The target was the HTH cro/C1-type domain-containing protein from Erysipelotrichales: MQLTLKAWRVNSGLTIAEVAEKLGKTERTIQNWESGTTIPDKGNLDSLAEIYKTTIDHIFLADNHALSERYDLYK

The starting antibody Fv, with its heavy chain (HC) and light chain (LC) each numbered sequentially: VH: EVKLLESGPGLVAPSESLSITCTISGFSLTENNVSWIRQPPGKGLEWLGVIHADGSTAFNSLFKSRLSITRDNSKSQVFLEMDSLQTDDTAMYYCAKEGDGSAIDYWGQGTSVTVSS VL: EIVMTQSPKFMSTSIGDRVNITCKATQNVKLYVTWYQQKPGQSPQALIFLASLRYTGVPARFTGSGSGTDFTLTINNVKSEDLADYFCLQIDEDPKTFGSGTKLEIK

The predicted pose of the binder on its target:
Amino acid sequence: MQLTLKAWRVNSGLTIAEVAEKLGKTERTIQNWESGTTIPDKGNLDSLAEIYKTTIDHIFLADNHALSERYDLYK
Amino acid sequence: EVKLLESGPGLVAPSESLSITCTISGFSLTENNVSWIRQPPGKGLEWLGVIHADGSTAFNSLFKSRLSITRDNSKSQVFLEMDSLQTDDTAMYYCAKEGDGSAIDYWGQGTSVTVSS
Amino acid sequence: EIVMTQSPKFMSTSIGDRVNITCKATQNVKLYVTWYQQKPGQSPQALIFLASLRYTGVPARFTGSGSGTDFTLTINNVKSEDLADYFCLQIDEDPKTFGSGTKLEIK
């Protein structure tokens, strides 16, 4: 089962600020990844998977439109 | 617009060194990684190495002893140097930019290098 | 190093057909596979990254699928301009390694 980056973060009990600090990134960067505005590089994807205790193939990555539709289905 | 352009010597004698310059525009070397790849005639692609945004490098171990990758950020140039060329180093040489997800997305047109006496 | 075994080596197909090109990795590379098209006399152009995401401007008839060790590029409704060599690339572990390539010919 794939979850969005936002869903994995919420499931892990972490705030945007906490993830940003763990990665040395800004909160805006985390927000942009979660909205699909930008796609994280490999190093950050690997780190996110490790932080969320999952594997990359369980993370749903897509552009803004696809992420918005998938998120709505899980509300 | 992202562009990469390779410039090399064309012909190199066996045992000599190769220097290729990659001139880039439309992106910053201090924010992006640049890889070098080659394609021998009629054969597949071989990844040679990368220079990262922070200036660090990594090389394919098959070539590591013979390769150097450097850059001049003020000139928007990346340099590939390879020592001790032999005829099987004849290939098209490319520089390429890494993009989203660290995928290699934009390639230069390539420069042909022939190693012959 | 990770070996990417690509098949078929060559394929002859007709306009309108569906084509599947596969890459198998010798170890788990997660989603870190990129697919390229190289038309005769040209440098490679990226089609798909992260196994399934299309680059801007790539026709929707190109799709990528798979994860782990098994990856597929599918070309639906093949067109004459699809005459090219196709390559996969894994970027999970250095050295980055390419598949051996698939030559697609149009009958």
């Amino acid at each position: 089962m794939q979850l969005t980056l936002k869903a994995w973060r919420v499931n892990s009990g972490l705030t945007i600020a906490e993830v940003a600090e763990k990665l040395g990134k800004t909160e805006r960067t985390i927000q942009n990844w979660e909205s699909g505005t930008t796609i994280p590089d490999k190093g950050n994807l690997d780190s996110l998977a490790e932080i969320y205790k999952t594997t990359i193939d369980h993370i749903f990555l897509a552009d803004n439109h696809a992420l918005s539709e998938r998120y709505d289905l899980y509300k | 617009e992202v562009k990469l352009l390779e410039s090399g010597p064309g012909l190199v004698a066996p045992s000599e060194s190769l220097s290729i310059t990659c001139t880039i525009s439309g992106f910053s070397l201090t924010e992006n990684n640049v890889s070098w790849i080659r394609q021998p005639p009629g054969k597949g692609l071989e990844w040679l190495g990368v220079i990262h945004a922070d200036g660090s490098t990594a090389f394919n171990s098959l070539f590591k002893s013979r390769l150097s990758i450097t850059r001049d950020n003020s000139k928007s140039q990346v340099f590939l140097e390879m020592d001790s060329l032999q005829t099987d180093d004849t290939a098209m040489y490319y520089c390429a930019k890494e993009g989203d997800g660290s995928a290699i997305d934009y390639w230069g047109q390539g420069t042909s290098v022939t190693v012959s006496s | 190093e990770i070996v990417m075994t690509q098949s078929p080596k060559f394929m002859s197909t007709s306009i309108g057909d569906r084509v599947n090109i596969t890459c198998k990795a010798t170890q788990n590379v997660k989603l870190y596979v990129t697919w390229y098209q190289q038309k005769p006399g040209q440098s490679p152009q990226a089609l798909i990254f992260l196994a399934s995401l299309r680059y801007t401007g790539v026709p929707a008839r190109f799709t990528g699928s798979g994860s782990g060790t098994d990856f597929t590029l599918t070309i639906n409704n093949v067109k004459s301009e699809d005459l090219a060599d196709y390559f996969c690339l894994q970027i999970d572990e250095d050295p980055k390694t390419f598949g051996s390539g698939t030559k697609l010919e149009i009958k």

All structures and binding outcomes here were predicted by a computer model, and none was measured.

## Trial 1: HC position 102

The first swap was S to Y at position 102, in HC CDR3. The starting design, which served as the template, could not be placed reliably on the target, so the serine's contacts were unknown. The variant underperformed in silico. Its placement was also uncertain, leaving no structural explanation.

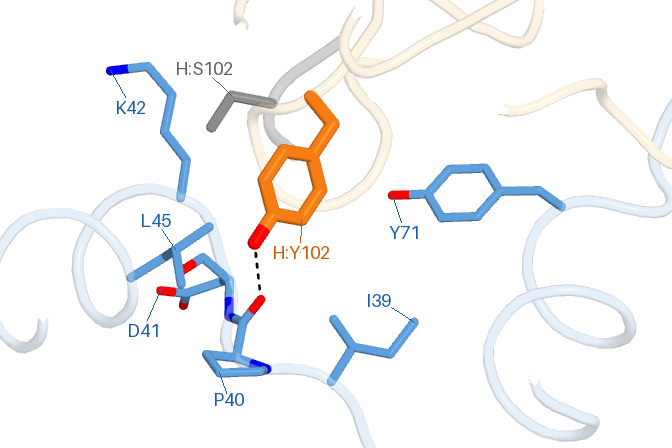
HC S to Y at position 102 near target I39, K42 and Y71, with the old binder overlaid on the new pose (old side chain gray, new orange, target blue). Only one of the repeated predictions is pictured each time, with dashes for its possible hydrogen bonds; the text follows the consensus of the predictions, so the two can differ.

## Trial 2: LC position 32

In LC CDR1, Y to F at position 32 removed a hydroxyl from a ring with no known partners. This was predicted to be neutral. With the pose still unsettled, it said little about the hydroxyl's value.

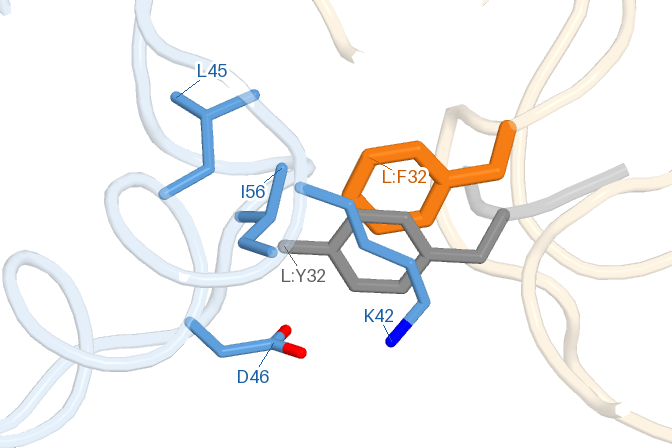
LC Y to F at position 32, with target K42, L45, D46 and I56.

## Trial 3: HC position 102

S to N at position 102 replaced the same unplaced HC serine with a polar amide. The swap was predicted to be deleterious, and no dependable pose emerged. Both larger residues had fared worse, hinting that a small one suited this spot.

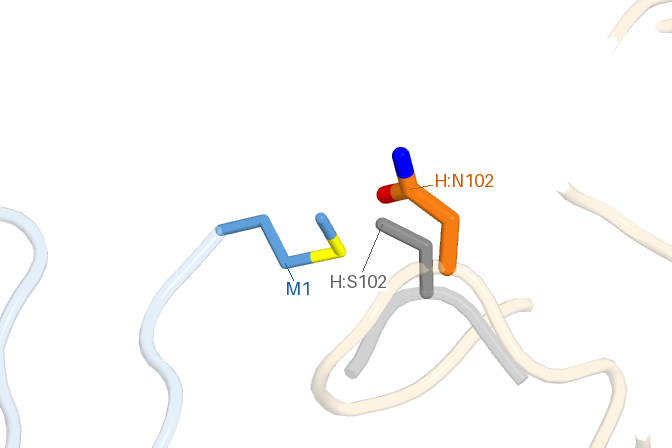
HC S to N at position 102 and target M1, with the old binder overlaid on the new pose.

## Trial 4: HC position 100

D to S at position 100 took a negative charge out of HC CDR3, where contacts were still undefined. It underperformed the template in silico. The charge may have mattered, but no trustworthy pose showed how.

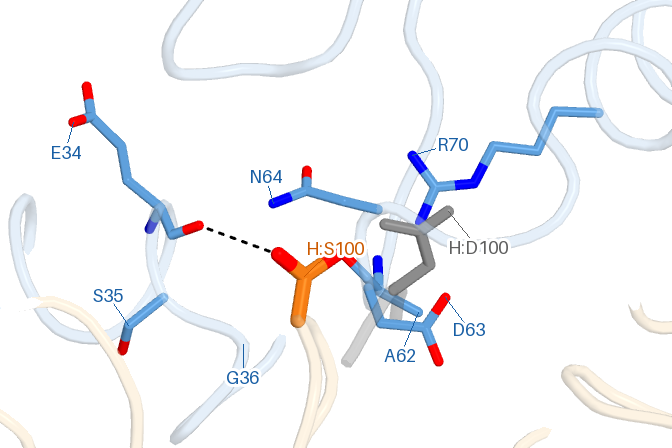
HC D to S at position 100 near target D63, N64 and R70, with the old binder overlaid on the new pose.

## Trial 5: LC position 56

T to K at position 56 put a long, positive side chain in LC CDR2, replacing a threonine of unknown contacts. This variant outperformed the start in silico and became the template. A pose could now be read, but the lysine made no consistent contact with the target, so the gain went unexplained.

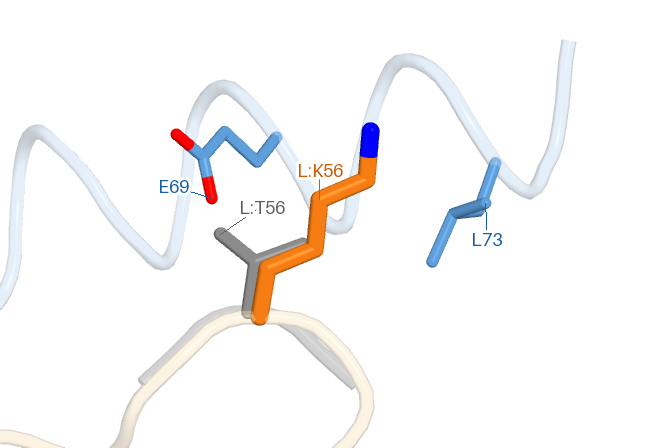
LC T to K at position 56 near target E69 and L73, with the old binder overlaid on the new pose.

## Trial 6: HC position 101

Next came G to F at position 101 in HC CDR3, where the glycine formed a backbone hydrogen bond with the backbone of target P40. The swap was predicted to be beneficial and was carried forward.

The ring lay against target D41, K42 and L45, and the pose shifted. HC D100 reached target Y71, and LC L53 met Y71 and L73. Meanwhile HC S102 lost its hydrogen bond to the target's K42 backbone, LC Y32 left L45, and LC F49 left I39. The added nonpolar surface and new seating probably outweighed those losses.

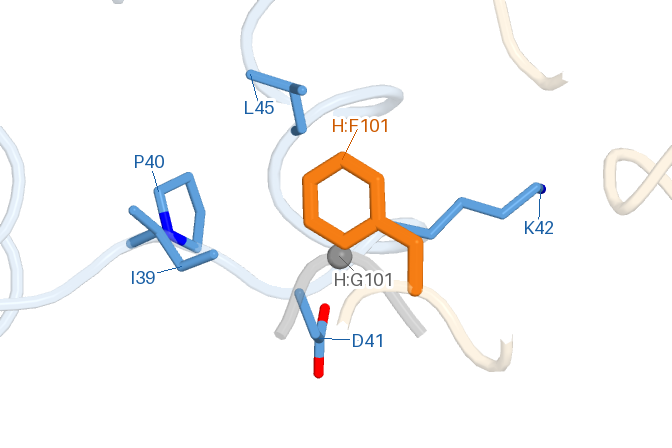
HC G to F at position 101, with target P40, D41, K42 and L45.

## Trial 7: LC position 55

Y to L at position 55 shrank an LC CDR2 side chain that rested on target Y71. The variant outperformed the template in silico and replaced it.

Leucine still touched Y71. Elsewhere, HC F101 traded target D41 and K42 for I39 and L67, while HC D100 lost contact with I39. Less bulk beside Y71 may have let F101 settle among more hydrophobic neighbors.

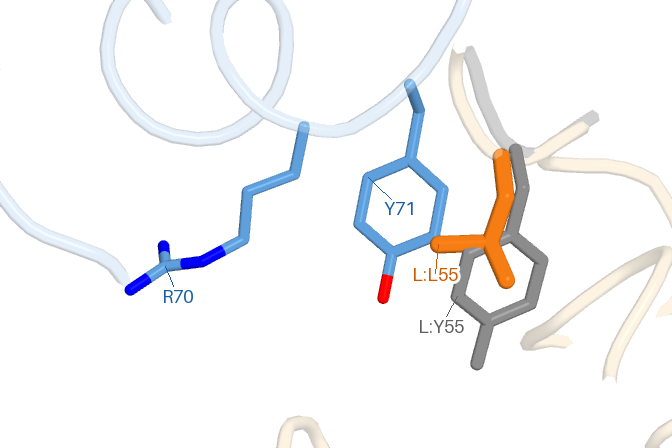
LC Y to L at position 55, with target R70 and Y71.

## Trial 8: LC position 56

K to T at position 56 restored the original LC residue. In the current template, the lysine lay along target E69, R70 and Y71, hydrogen-bonded to the S68 backbone, and paired its own backbone with that of R70. The reversal was predicted to be deleterious, so lysine stayed.

Threonine kept the backbone pairing and bonded to the backbones of R70 and Y71, but lost the S68 bond and the packing. Lysine's reach was the likely advantage.

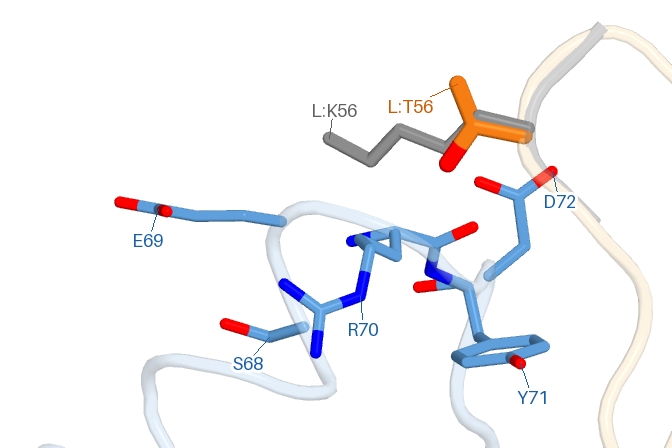
LC K to T at position 56, with target S68, E69, R70 and Y71.

## Trial 9: LC position 54

R to E at position 54 reversed a charge in LC CDR2. The arginine held target D72 through a salt bridge and a hydrogen bond between backbones. The variant underperformed badly in silico and could no longer be placed reliably. Glutamate presumably turned attraction to D72 into repulsion.

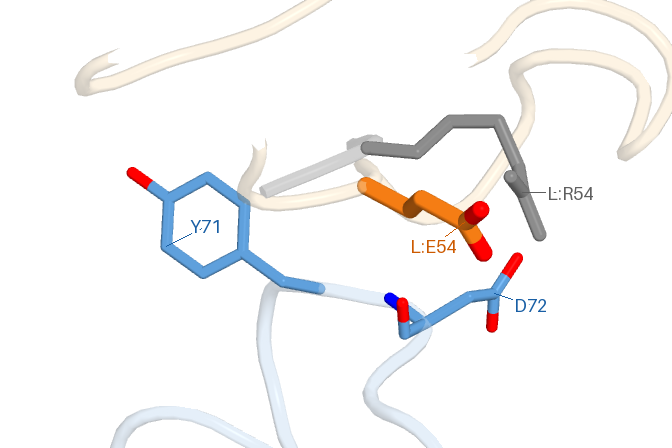
LC R to E at position 54 near target Y71 and D72, overlaid on the template's pose.

## Trial 10: LC position 32

Y to L at position 32 replaced an LC ring that now packed against target K42, D46 and I56 and hydrogen-bonded to D46. The prediction was strongly deleterious, with no credible pose. Leucine probably could not reproduce the ring's broad contact, and its side chain cannot hydrogen-bond.

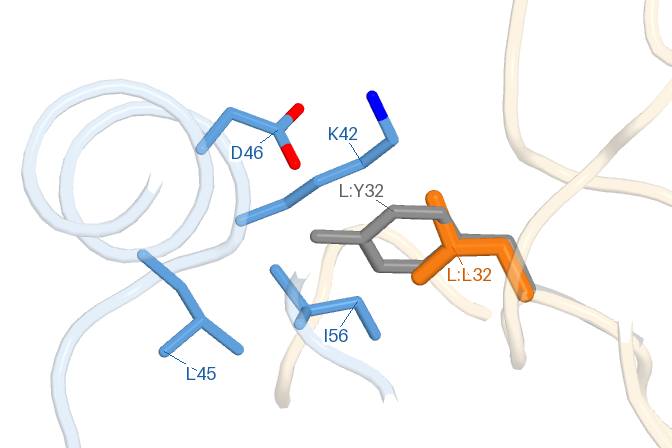
LC Y to L at position 32 near target K42, D46 and I56, overlaid on the template's pose.

## Trial 11: LC position 54

R to Y at position 54 put a neutral aromatic in place of the LC arginine paired with target D72. It underperformed in silico, though less severely than glutamate.

The backbone bond survived, and the ring lay against D72 and K75. LC K56 picked up a salt bridge to D72, and LC L53 touched target L73. These gains apparently did not make up for arginine's own charge pairing.

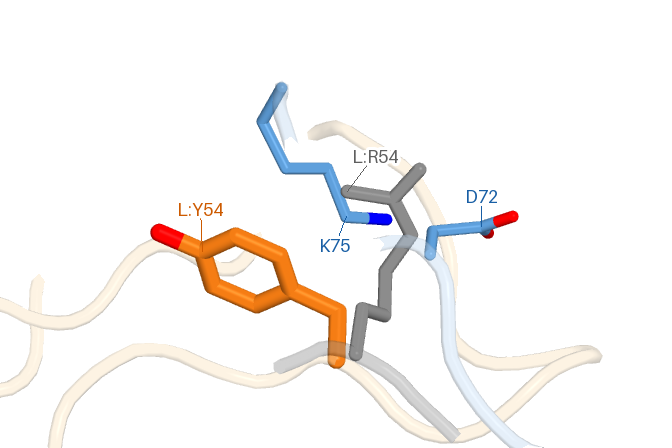
LC R to Y at position 54, with target D72 and K75.

## Trial 12: LC position 49

F to I at position 49 changed an LC framework residue that touched target Y71. The swap was predicted to be beneficial and entered the template. Isoleucine touched the same residue, so the contacts did not explain the gain. As at LC position 55, a smaller side chain may have fitted better around Y71.

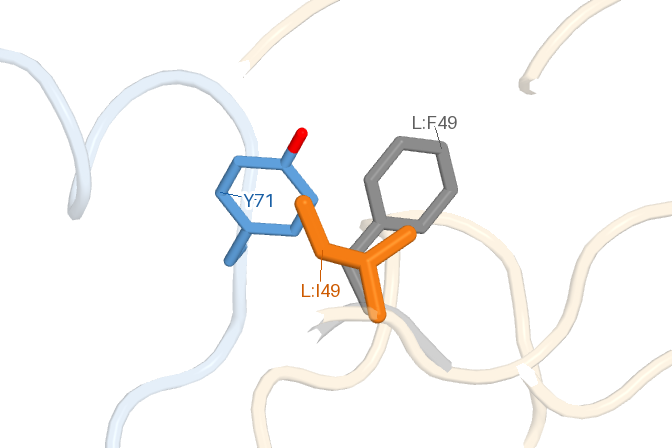
LC F to I at position 49, with target Y71.

## Trial 13: LC position 30

In LC CDR1, K to V at position 30 removed a lysine that formed a salt bridge with target D46 and leaned on I56. The variant underperformed by a wide margin in silico, and its placement became uncertain. Short, uncharged valine likely lacked both the reach and the charge needed at D46.

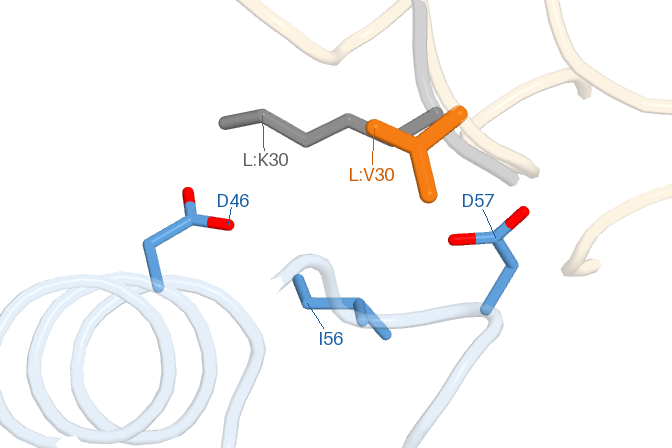
LC K to V at position 30, with target D46, I56 and D57.

## Trial 14: LC position 55

L to N at position 55 exchanged the LC leucine against target Y71 for a polar residue of similar size. The predicted effect was neutral, and the template kept leucine. Asparagine also packed against Y71, suggesting that modest size mattered more here than hydrophobicity.

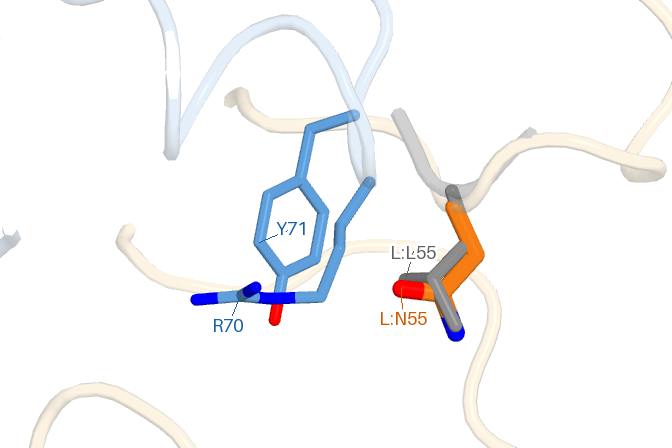
LC L to N at position 55, with target R70 and Y71.

## Trial 15: HC position 101

F to G at position 101 took away the HC ring nestled against target I39, L45 and L67. This reversal was predicted to be highly deleterious.

Glycine only grazed I39, P40, D41 and K42, and the pose moved. HC D100 gave up target R70 and Y71 for I39. HC S102 regained its bond to the K42 backbone, but LC K30 came close to that same positive residue. The ring thus seemed both to cover a hydrophobic patch and to position its neighbors.

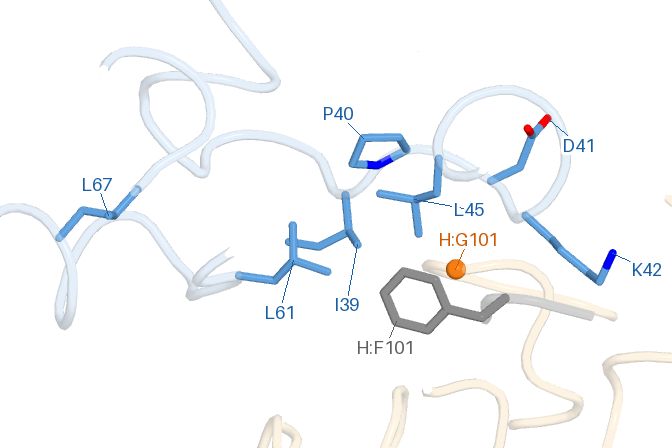
HC F to G at position 101, with target I39, K42, L45 and L67.

## Trial 16: HC position 101

F to R at position 101 offered a large, charged side chain where the HC ring met target I39, L45 and L67. In silico it underperformed heavily, leaving no reliable pose. Size alone was apparently insufficient, and a charge would be costly to bury among these nonpolar residues.

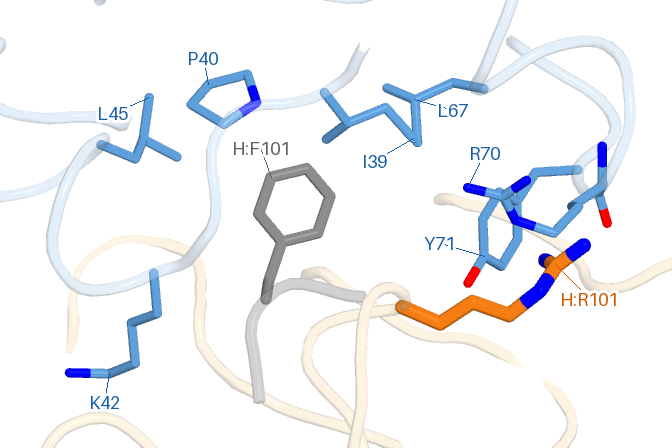
HC F to R at position 101 near target I39, L45 and L67, overlaid on the template's pose.

## Trial 17: HC position 100

D to I at position 100 replaced an HC aspartate that formed a salt bridge with target R70 and both hydrogen-bonded to and packed against Y71. The swap was predicted to be severely deleterious, and the model lost confidence in the pose. Isoleucine could supply neither polar interaction, and serine's earlier result was also consistent with a need for negative charge.

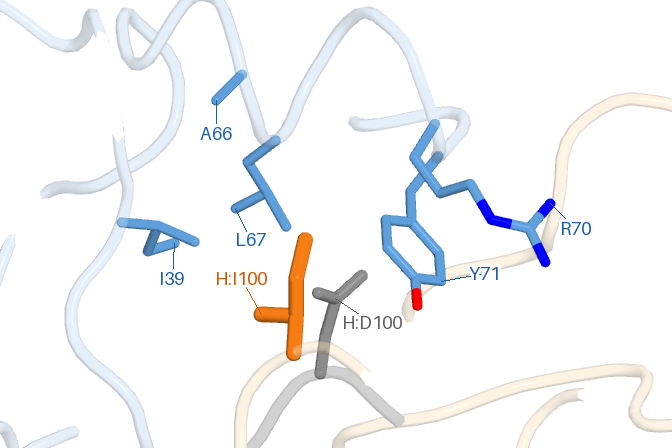
HC D to I at position 100, with target L67, R70 and Y71.

## Trial 18: LC position 32

Y to N at position 32 put a small polar group in place of the LC tyrosine that touched target K42, D46 and I56 and bonded to D46. It greatly underperformed in silico and gave no settled pose. Since leucine also fared poorly, the aromatic ring was probably important. Phenylalanine's neutral result agreed, though it came from the poorly placed starting design.

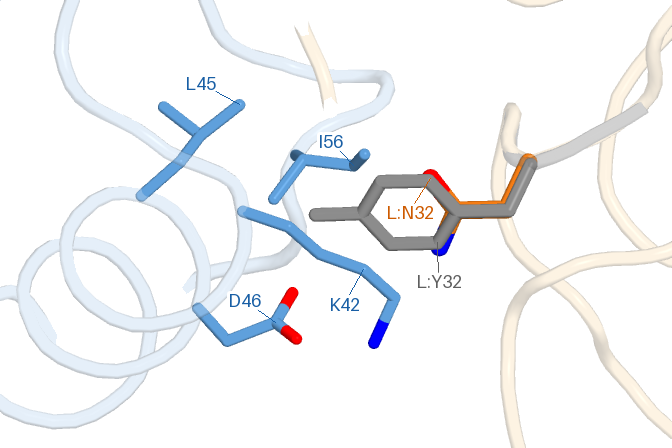
LC Y to N at position 32 near target K42, D46 and I56, overlaid on the template's pose.

## The best design and what the target favored

The best design was the template from trial 12: VH: EVKLLESGPGLVAPSESLSITCTISGFSLTENNVSWIRQPPGKGLEWLGVIHADGSTAFNSLFKSRLSITRDNSKSQVFLEMDSLQTDDTAMYYCAKEGDFSAIDYWGQGTSVTVSS VL: EIVMTQSPKFMSTSIGDRVNITCKATQNVKLYVTWYQQKPGQSPQALIILASLRLKGVPARFTGSGSGTDFTLTINNVKSEDLADYFCLQIDEDPKTFGSGTKLEIK

It carried G to F at position 101 of the HC and, in the LC, F to I at position 49, Y to L at position 55 and T to K at position 56. It far outperformed the start in silico, although its modelled interface was only moderately confident.

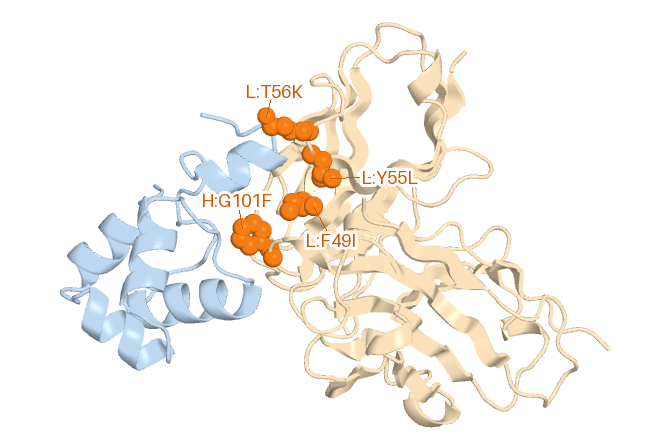
The final complex, with the target pale blue, the binder pale orange and the side chains that differ from the start as orange spheres.

The predictions favored a large hydrophobic ring at HC position 101, against target I39, L45 and L67. Beside it, they preferred aspartate at HC position 100 for target R70 and Y71 and, on weaker evidence, a small serine at HC position 102 by K42.

Around the target's Y71 loop, they favored medium-sized side chains over aromatics at LC positions 49 and 55, a long lysine at LC position 56 along S68 to Y71, and arginine at LC position 54 opposite D72. At target D46 and I56, they favored LC K30 and an aromatic at LC position 32. LC L31, L53 and D92 also touched the target but were never varied.

The predictions argued most strongly against emptying or charging the hydrophobic spot at HC position 101, losing the ring at LC position 32, placing an acid opposite target D72, and replacing the charged partners of target D46 and R70 with nonpolar residues.